Antibody variants against a bacterial ribosomal-protein-alanine N-acetyltransferase

Our target is a bacterial ribosomal-protein-alanine N-acetyltransferase, or possibly one domain of it. The site spans helices, strands and loops, and offers aromatic rings, charged side chains and exposed backbone.

The target sequence is: MDKKSFATIRKFKTEDINKILEIEEQAFPKTAYSKQTFLNYGTSLPDTFIVMETGDDIVGYIIFDRGGHIHSTAVKRTYRMKGFGRILFMHAVKCVGEKLWLEVRSKNSGAIAFYKKLGMKITGKIPNYYGKDDALIMEISHKYYH

The starting binder is an antibody Fv: VH: QVQLQESGPGLVKPSETLSLTCTVSGFSVSKTQFHWVRQAPGKGLEWLGVIYKNGDTTYNTPFTSRLTISVDTSKNQFSLKLSSVTAADTAVYYCARQEYRVIDHWGQGTLVTVSS VL: EIVLTQSPDFQSVTPKEKVTITCRASQSVERFLHWYQQKPDQSPKLLIKHISILDSGIPSRFSGSGSGTDFTLTINSLEAEDAATYYCQQGFGYRSTFGQGTKLEIK

Here is the predicted structure of the unmutated complex.
Amino acid sequence: MDKKSFATIRKFKTEDINKILEIEEQAFPKTAYSKQTFLNYGTSLPDTFIVMETGDDIVGYIIFDRGGHIHSTAVKRTYRMKGFGRILFMHAVKCVGEKLWLEVRSKNSGAIAFYKKLGMKITGKIPNYYGKDDALIMEISHKYYH
Amino acid sequence: QVQLQESGPGLVKPSETLSLTCTVSGFSVSKTQFHWVRQAPGKGLEWLGVIYKNGDTTYNTPFTSRLTISVDTSKNQFSLKLSSVTAADTAVYYCARQEYRVIDHWGQGTLVTVSS
Amino acid sequence: EIVLTQSPDFQSVTPKEKVTITCRASQSVERFLHWYQQKPDQSPKLLIKHISILDSGIPSRFSGSGSGTDFTLTINSLEAEDAATYYCQQGFGYRSTFGQGTKLEIK
């Protein structure tokens, strides 16, 4: 058994909340989702709030819906740049079967760069979506990975 | 131009199955989500369910045992079947398209009356 | 189920006046709160998406605001053509819901 095969994907459980919040604070220190926001996603999108774990640790999460909208995703700092974000993302692609999309703050150059590395392209802009900041619409089609 | 048009019988007998089709033009039914919404006479809008681009469905809780939404990609149509209807199912039925998590186009609606 | 409660149910207003309609959600719906206009014998029409973004072709006298659980639709200078029923709608979860509606009539 290869050690890399010990990382598993599963649905969010309420017991994960503190570890998810730690990851969220690391990834989005100014705009982190609250505990209640994650709990609301857990009840409202239970089948598509996905957590990746290895051993007793949580690697990261992705929240999406079956329409292909990615609500949020993050990888724990110690697991970044090891392809785990791509694995979570590809899981969502397989579940949805085609185009995934998201909104991202136009000034969040780090997130935009990350999504571009995953193969997403900027396809639109919504002025003032975040008030003082625009939203960029980014999309990826399943065809990109074939 | 995206257009949606409901079609089907305007009169259905109690206990029978209500069956409607939404014909989509100007957009592929396989590219996004499509909804059914109804409105009883003099009442508000009631969401019935959605079909996702991958064929999965989600139904409003009261309808999970009676409602089926399906898609025919070769005809660019999606449909609604509601079994065991009663007078309470009398309503205008709308089909609608979702784009970027918002319902942005609606059909004209079709009145279905459940009566003996 | 996420319940949306609108206020008021009905309002009779004079042209050129400001109109405010509220929508309260039973839990946070994040940015997934939208407003629709429905004139008599017509289909609903998208008015405002994602709390505050006007749909294409919607007059600037319409605006939306709010966050979390409390949302407001405002018509700053009512026109006669704005007589309609207004609905808020949430798309946060897999199961969407509508508010019960607010009917506006011209005095």

Every structure here, and every verdict on whether binding rises, falls or holds, is computed rather than measured. Binder residues carry H: for the heavy chain or L: for the light chain, target residues have no prefix, and numbering is sequential along each chain. We compare each candidate with the parent sequence, meaning the best design so far.

1. If the binder carried L:p.Phe92Val, would its binding get stronger? No, it is predicted to weaken greatly. In CDR-L3, L:Phe92 rests against Asn40, Tyr41 and Ser44 on a target helix. With valine, no reliable binding arrangement emerges. A short, branched side chain probably cannot cover the surface that the ring does.

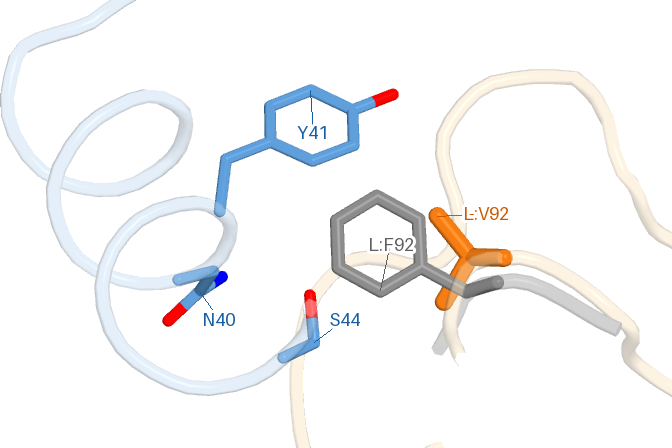
L:p.Phe92Val is shown near Asn40, Tyr41 and Ser44, with the old side chain gray, the new one orange and target residues blue. Only one of the repeated predictions is pictured each time, with dashes for its possible hydrogen bonds; a bond that most other predictions lack is treated as absent in the text.

2. Is the L:p.Phe92Thr candidate a stronger binder than the parent sequence? No, it is modelled as far weaker. Again the binder cannot be placed with confidence. Threonine has roughly valine's shape, and its hydroxyl apparently does not make up for the missing ring.

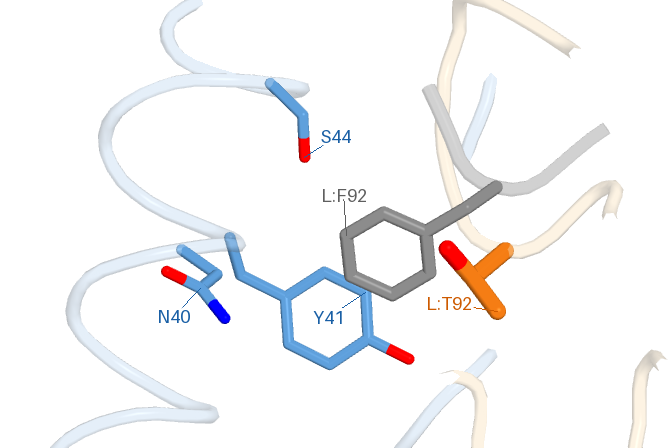
L:p.Phe92Thr appears beside the target's Asn40, Tyr41 and Ser44.

3. Does H:p.Tyr52Phe/L:p.Phe92Trp weaken the interaction? Yes, the predicted interaction weakens. In CDR-H2, H:Phe52 still lies against Arg66 and Gly67, while L:Trp92 keeps the helix contacts and adds a hydrogen bond to Tyr41. H:Asp56 gains a salt bridge with Arg66, but hydrogen bonds from H:Arg101 to His69 and from L:Tyr94 to Ser44 disappear. The larger ring may displace its neighbours, though we cannot separate the two replacements.

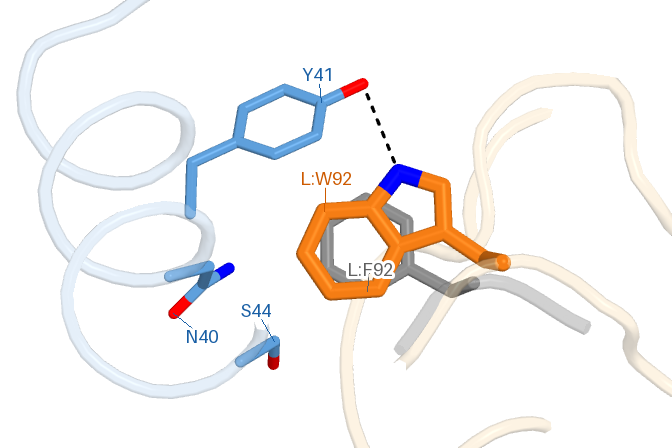
L:p.Phe92Trp is drawn with the target's Asn40, Tyr41 and Ser44.

4. Would binding get stronger with H:p.Asn54Ser/L:p.Phe92Trp? No, it is expected to fall sharply. In the parent sequence, H:Asn54 of CDR-H2 hydrogen-bonds to the Cys95 backbone and touches Val96. The candidate has no dependable placement. Disturbing that patch and the helix contact together may be too much, but neither replacement is isolated.

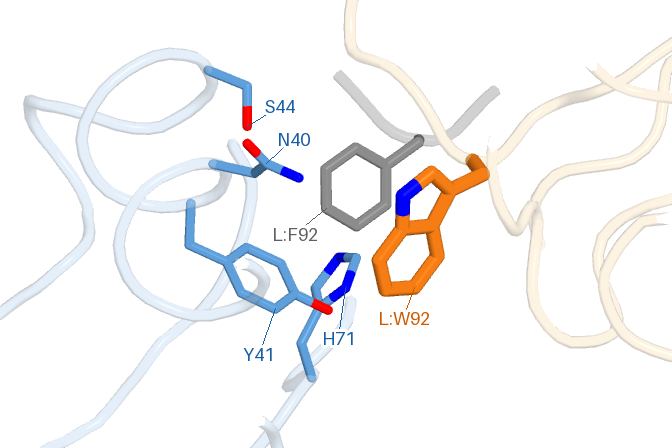
L:p.Phe92Trp sits among the target's Asn40, Tyr41, Ser44 and His71.

5. Is H:p.Tyr100Arg/L:p.Phe92Trp a stronger binder than the parent sequence? No, it is computed to be far weaker. In CDR-H3, H:Tyr100 lies against Trp101 and Ile137 and hydrogen-bonds to Glu139. Two aromatic contacts change at once, and the resulting complex is too uncertain to tell us which matters more.

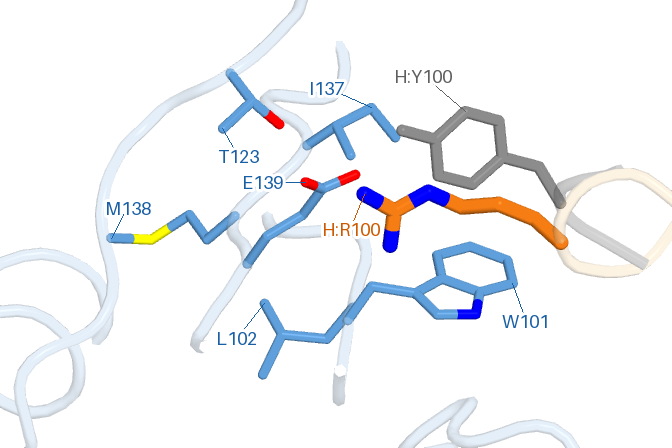
H:p.Tyr100Arg is laid onto the parent sequence's pose, near the target's Trp101, Ile137 and Glu139.

6. Does L:p.Gly93Tyr weaken the interaction? Yes, modelled binding drops. This CDR-L3 glycine only grazes Ser44 and Leu45. Tyrosine presses against Ser44, but L:Phe92 loses its contact there, L:Tyr94 loses its backbone hydrogen bond to that serine, and H:Asn54 loses its bond to Cys95. Added bulk seems to unseat the loop.

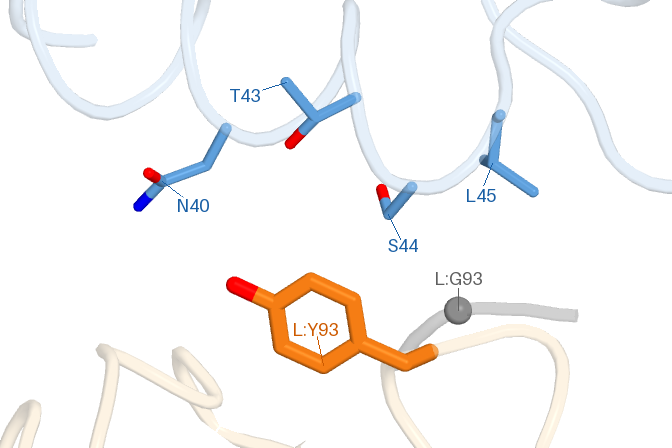
L:p.Gly93Tyr is shown with the target's Asn40, Thr43, Ser44 and Leu45.

7. If the binder carried H:p.Lys53Ser/L:p.Ser28Lys, would its binding get stronger? Yes, predicted binding strengthens, and this becomes the parent sequence. In CDR-H2, H:Lys53 hydrogen-bonds to the backbones of Gly67 and Lys99, whereas serine just brushes Glu98. In CDR-L1, L:Ser28 hardly reaches Asn40, whereas lysine bonds to it through its own backbone and leans on Gln36. Other bonds shift too, with L:Glu30 trading Thr37 for Asn40. The light-chain gains may outweigh the losses, but the credit belongs to the pair.

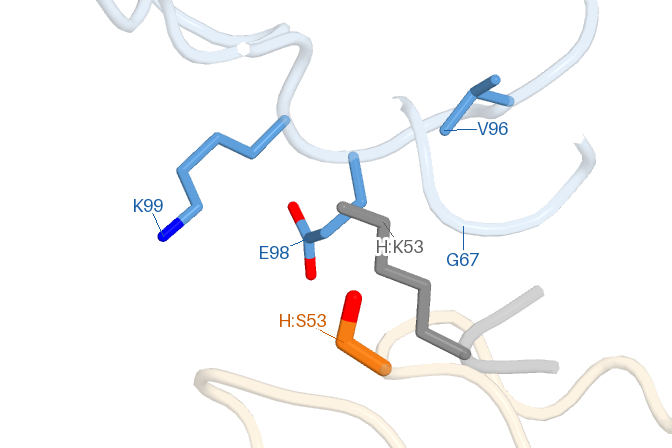
H:p.Lys53Ser appears near the target's Gly67, Val96, Glu98 and Lys99.

8. Is the H:p.Arg101Ser candidate a stronger binder than the parent sequence? Yes, it is modelled as stronger, and we carry it forward. The CDR-H3 arginine forms a salt bridge with Asp65 and touches His69 and Trp101. Serine gives up the bridge, keeps Trp101 and hydrogen-bonds to His69, while H:Ser53 gains a bond to the Glu98 backbone. Perhaps burying a long, charged side chain costs more than its salt bridge repays.

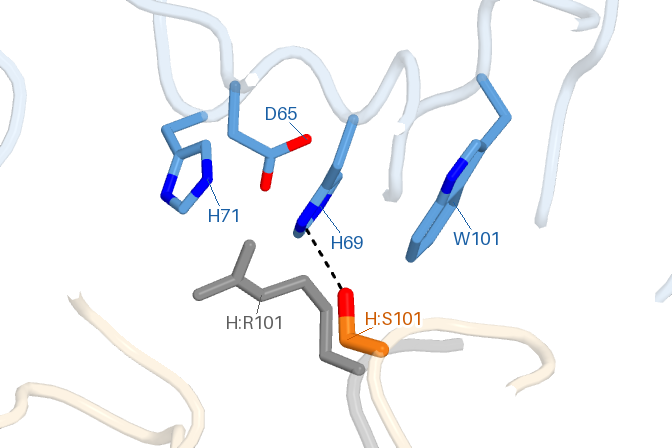
H:p.Arg101Ser is drawn with the target's Asp65, His69, His71 and Trp101.

9. Does L:p.Arg31Lys weaken the interaction? No, the computed interaction is essentially unaffected, and arginine stays. In CDR-L1, it contacts Tyr129 and Tyr130 and bonds to the Tyr129 backbone. Lysine still engages Tyr129 and adds a salt bridge with Glu103, but leaves Tyr130, and H:Ser53 loses its bond to Glu98. Gains and losses plausibly cancel.

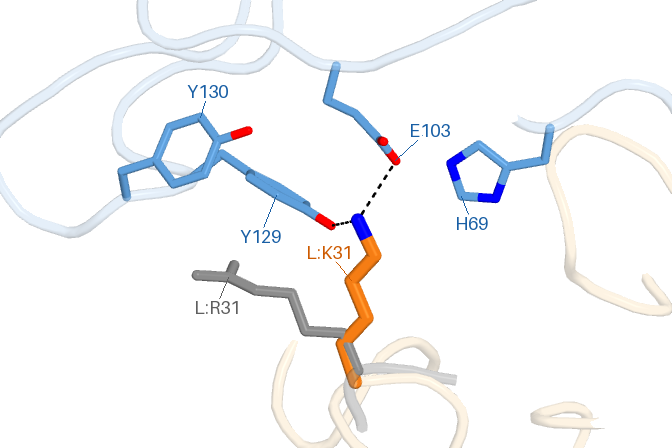
L:p.Arg31Lys sits near the target's Glu103, Tyr129 and Tyr130.

10. Would binding get stronger with L:p.Tyr94Asn? Yes, it is predicted to strengthen, and the replacement joins the parent sequence. The CDR-L3 tyrosine touches Leu45, Pro46 and Arg66 and hydrogen-bonds to Asp47 and Thr48. Asparagine instead bonds to the Ser44 backbone through both its backbone and its side chain. A compact polar residue may seat the loop better, despite covering less surface.

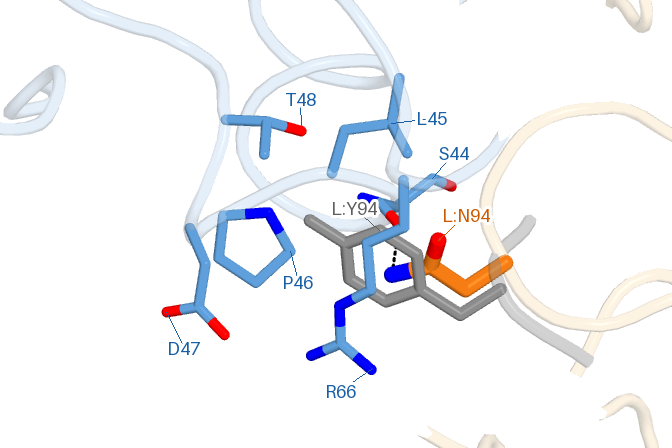
L:p.Tyr94Asn is shown with the target's Ser44 through Thr48 and Arg66.

11. Is L:p.Phe92Tyr a stronger binder than the parent sequence? No, it is expected to be far weaker. The binder docks differently, with L:Tyr92 against Ile126 instead of Asn40, Tyr41 and Ser44. Only a hydroxyl is added, which suggests that the original fit has little room for a polar ring tip.

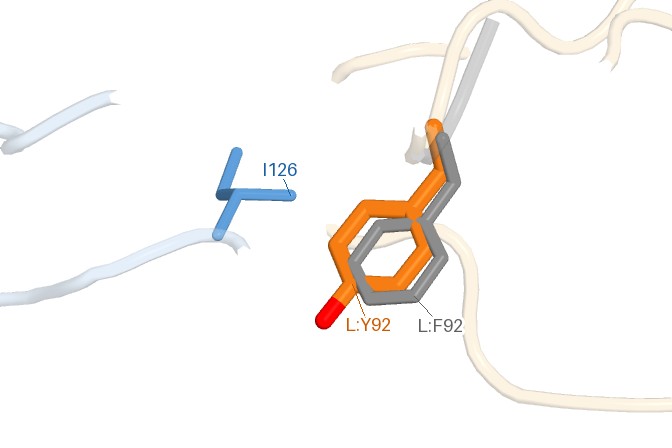
L:p.Phe92Tyr appears beside the target's Ile126, with the old binder laid onto the new pose.

12. Does H:p.Lys31Asn weaken the interaction? No, predicted binding is about the same, and lysine stays. Either side chain at this CDR-H1 position only skims Glu98, so its charge probably matters little.

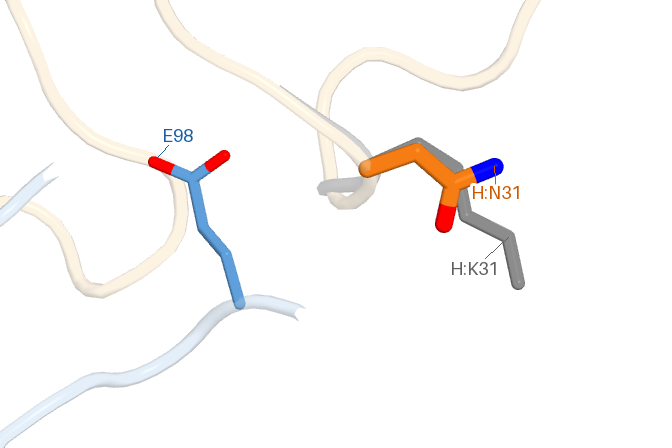
H:p.Lys31Asn is drawn next to the target's Glu98.

13. If the binder carried H:p.Tyr100Arg alone, would its binding get stronger? No, computed binding weakens greatly. Arginine still touches Trp101 and Ile137, and forms a salt bridge with Glu139 where tyrosine offers packing and a hydrogen bond. These contacts do not explain so large a loss, though a flat ring may suit this strand surface better than a flexible, charged chain.

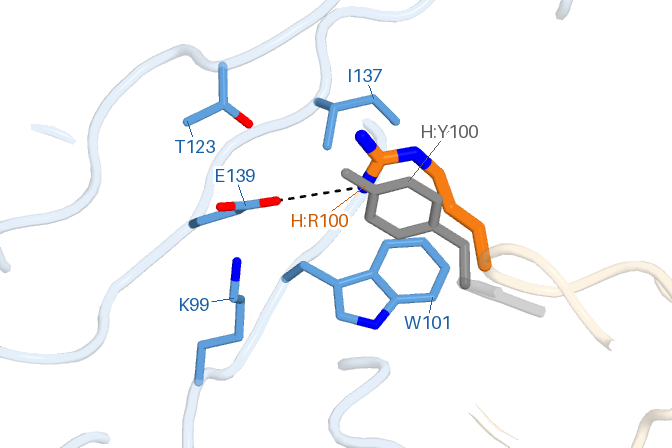
H:p.Tyr100Arg sits among the target's Trp101, Ile137 and Glu139.

14. Is the L:p.His50Val candidate a stronger binder than the parent sequence? No, it is modelled as equivalent, and histidine stays. Both residues meet Tyr129 from CDR-L2, so this contact apparently needs no ring. H:Asn54 regains its bond to Cys95 without evident benefit.

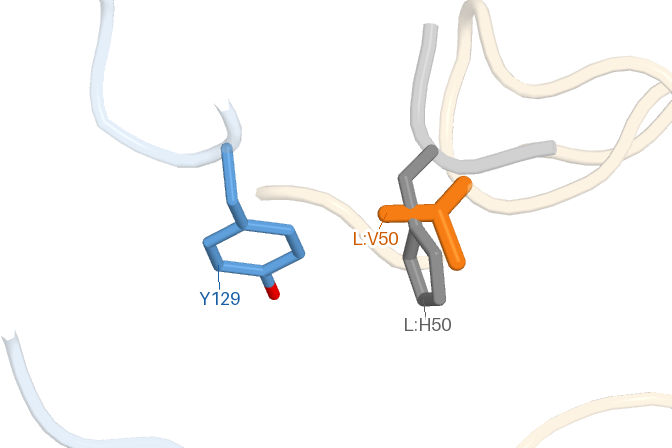
L:p.His50Val is shown beside the target's Tyr129.

15. Does H:p.Asn54Leu/L:p.Asn94Asp weaken the interaction? No, we expect essentially no change, and the parent sequence stands. H:Leu54 settles against Val96 and Gly97, where asparagine makes only glancing contact with the target. L:Asp94 keeps the bond between its backbone and that of Ser44 but loses the side-chain bond. The replacements may each be neutral or may offset one another.

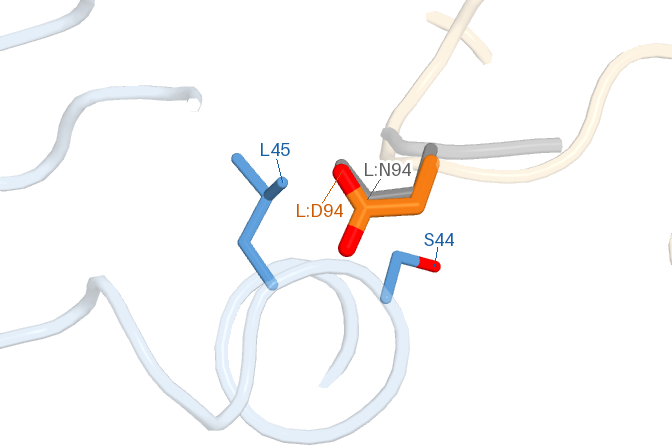
L:p.Asn94Asp appears with the target's Ser44 and Leu45.

16. Would binding get stronger with L:p.Ile53Val? No, predicted binding stays about the same, so isoleucine remains. From CDR-L2 it reaches Ile126 and Tyr129, while the shorter valine reaches only Ile126. Its contact with Tyr129 seems dispensable.

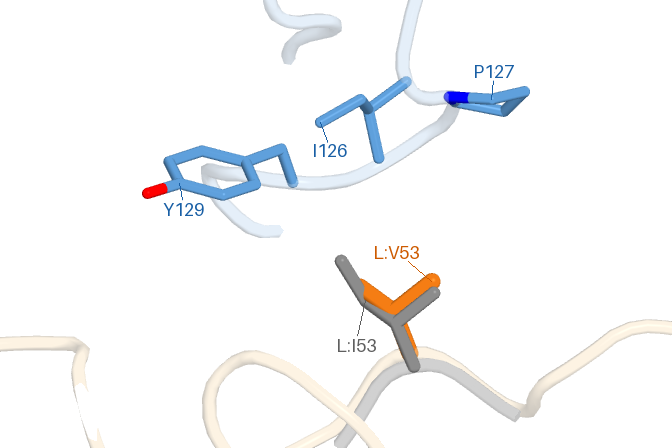
L:p.Ile53Val is drawn near the target's Ile126, Pro127 and Tyr129.

17. Is L:p.Arg31Lys, now alongside L:Asn94, a stronger binder than the parent sequence? No, it is computed to be equivalent, and arginine remains. Lysine keeps the packing and backbone bond at Tyr129, loses Tyr130 and this time forms no bridge to Glu103. Either long, basic side chain appears adequate.

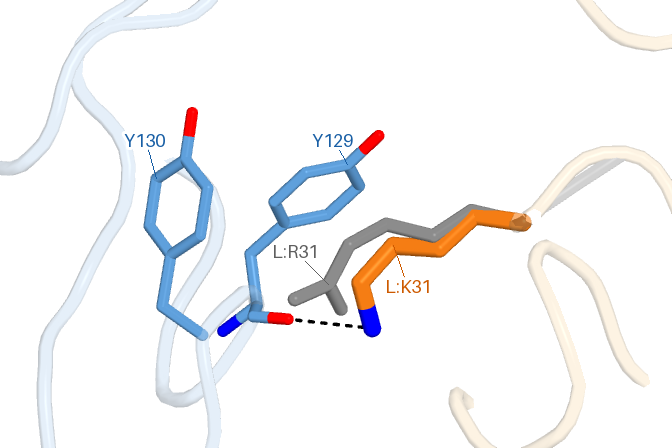
L:p.Arg31Lys sits beside the target's Tyr129 and Tyr130.

The best design overall is candidate 10, carrying H:p.Lys53Ser/H:p.Arg101Ser/L:p.Ser28Lys/L:p.Tyr94Asn. It is predicted to bind far better than the start, with a confidently modelled interface.

Its sequence is: VH: QVQLQESGPGLVKPSETLSLTCTVSGFSVSKTQFHWVRQAPGKGLEWLGVIYSNGDTTYNTPFTSRLTISVDTSKNQFSLKLSSVTAADTAVYYCARQEYSVIDHWGQGTLVTVSS VL: EIVLTQSPDFQSVTPKEKVTITCRASQKVERFLHWYQQKPDQSPKLLIKHISILDSGIPSRFSGSGSGTDFTLTINSLEAEDAATYYCQQGFGNRSTFGQGTKLEIK

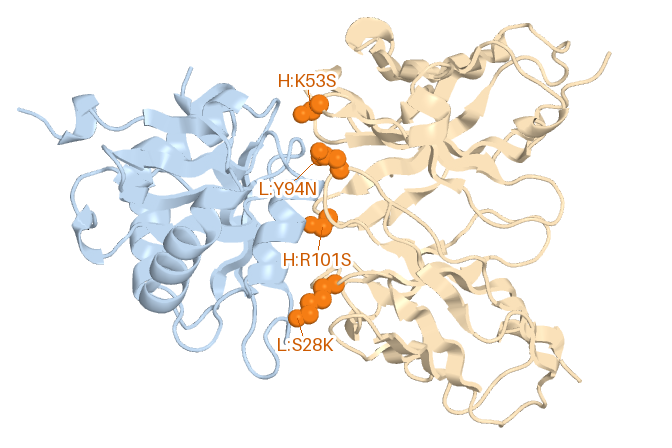
The whole final complex shows the target in pale blue and the binder in pale orange, with side chains that differ from the start as orange spheres.

So what does this target want? The predictions favor two aromatic anchors: L:Phe92 against Asn40, Tyr41 and Ser44, and H:Tyr100 against Trp101, Ile137 and Glu139. Near them, they favor compact hydrogen-bonding residues, H:Ser101 for His69 and L:Asn94 for the Ser44 backbone. They also favor H:Ser53 and L:Lys28, judged only as a pair. They tolerate the replacements tried at H:Lys31 and, around Tyr129, at L:Arg31, L:His50 and L:Ile53. They argue against shrinking L:Phe92 or giving it a hydroxyl, against arginine for H:Tyr100, and against a bulky ring in place of L:Gly93. L:Trp92 fares poorly too, though it is only tried in combination. Across these candidates, the predictions seem to reward a side chain's fit more than an extra contact or salt bridge.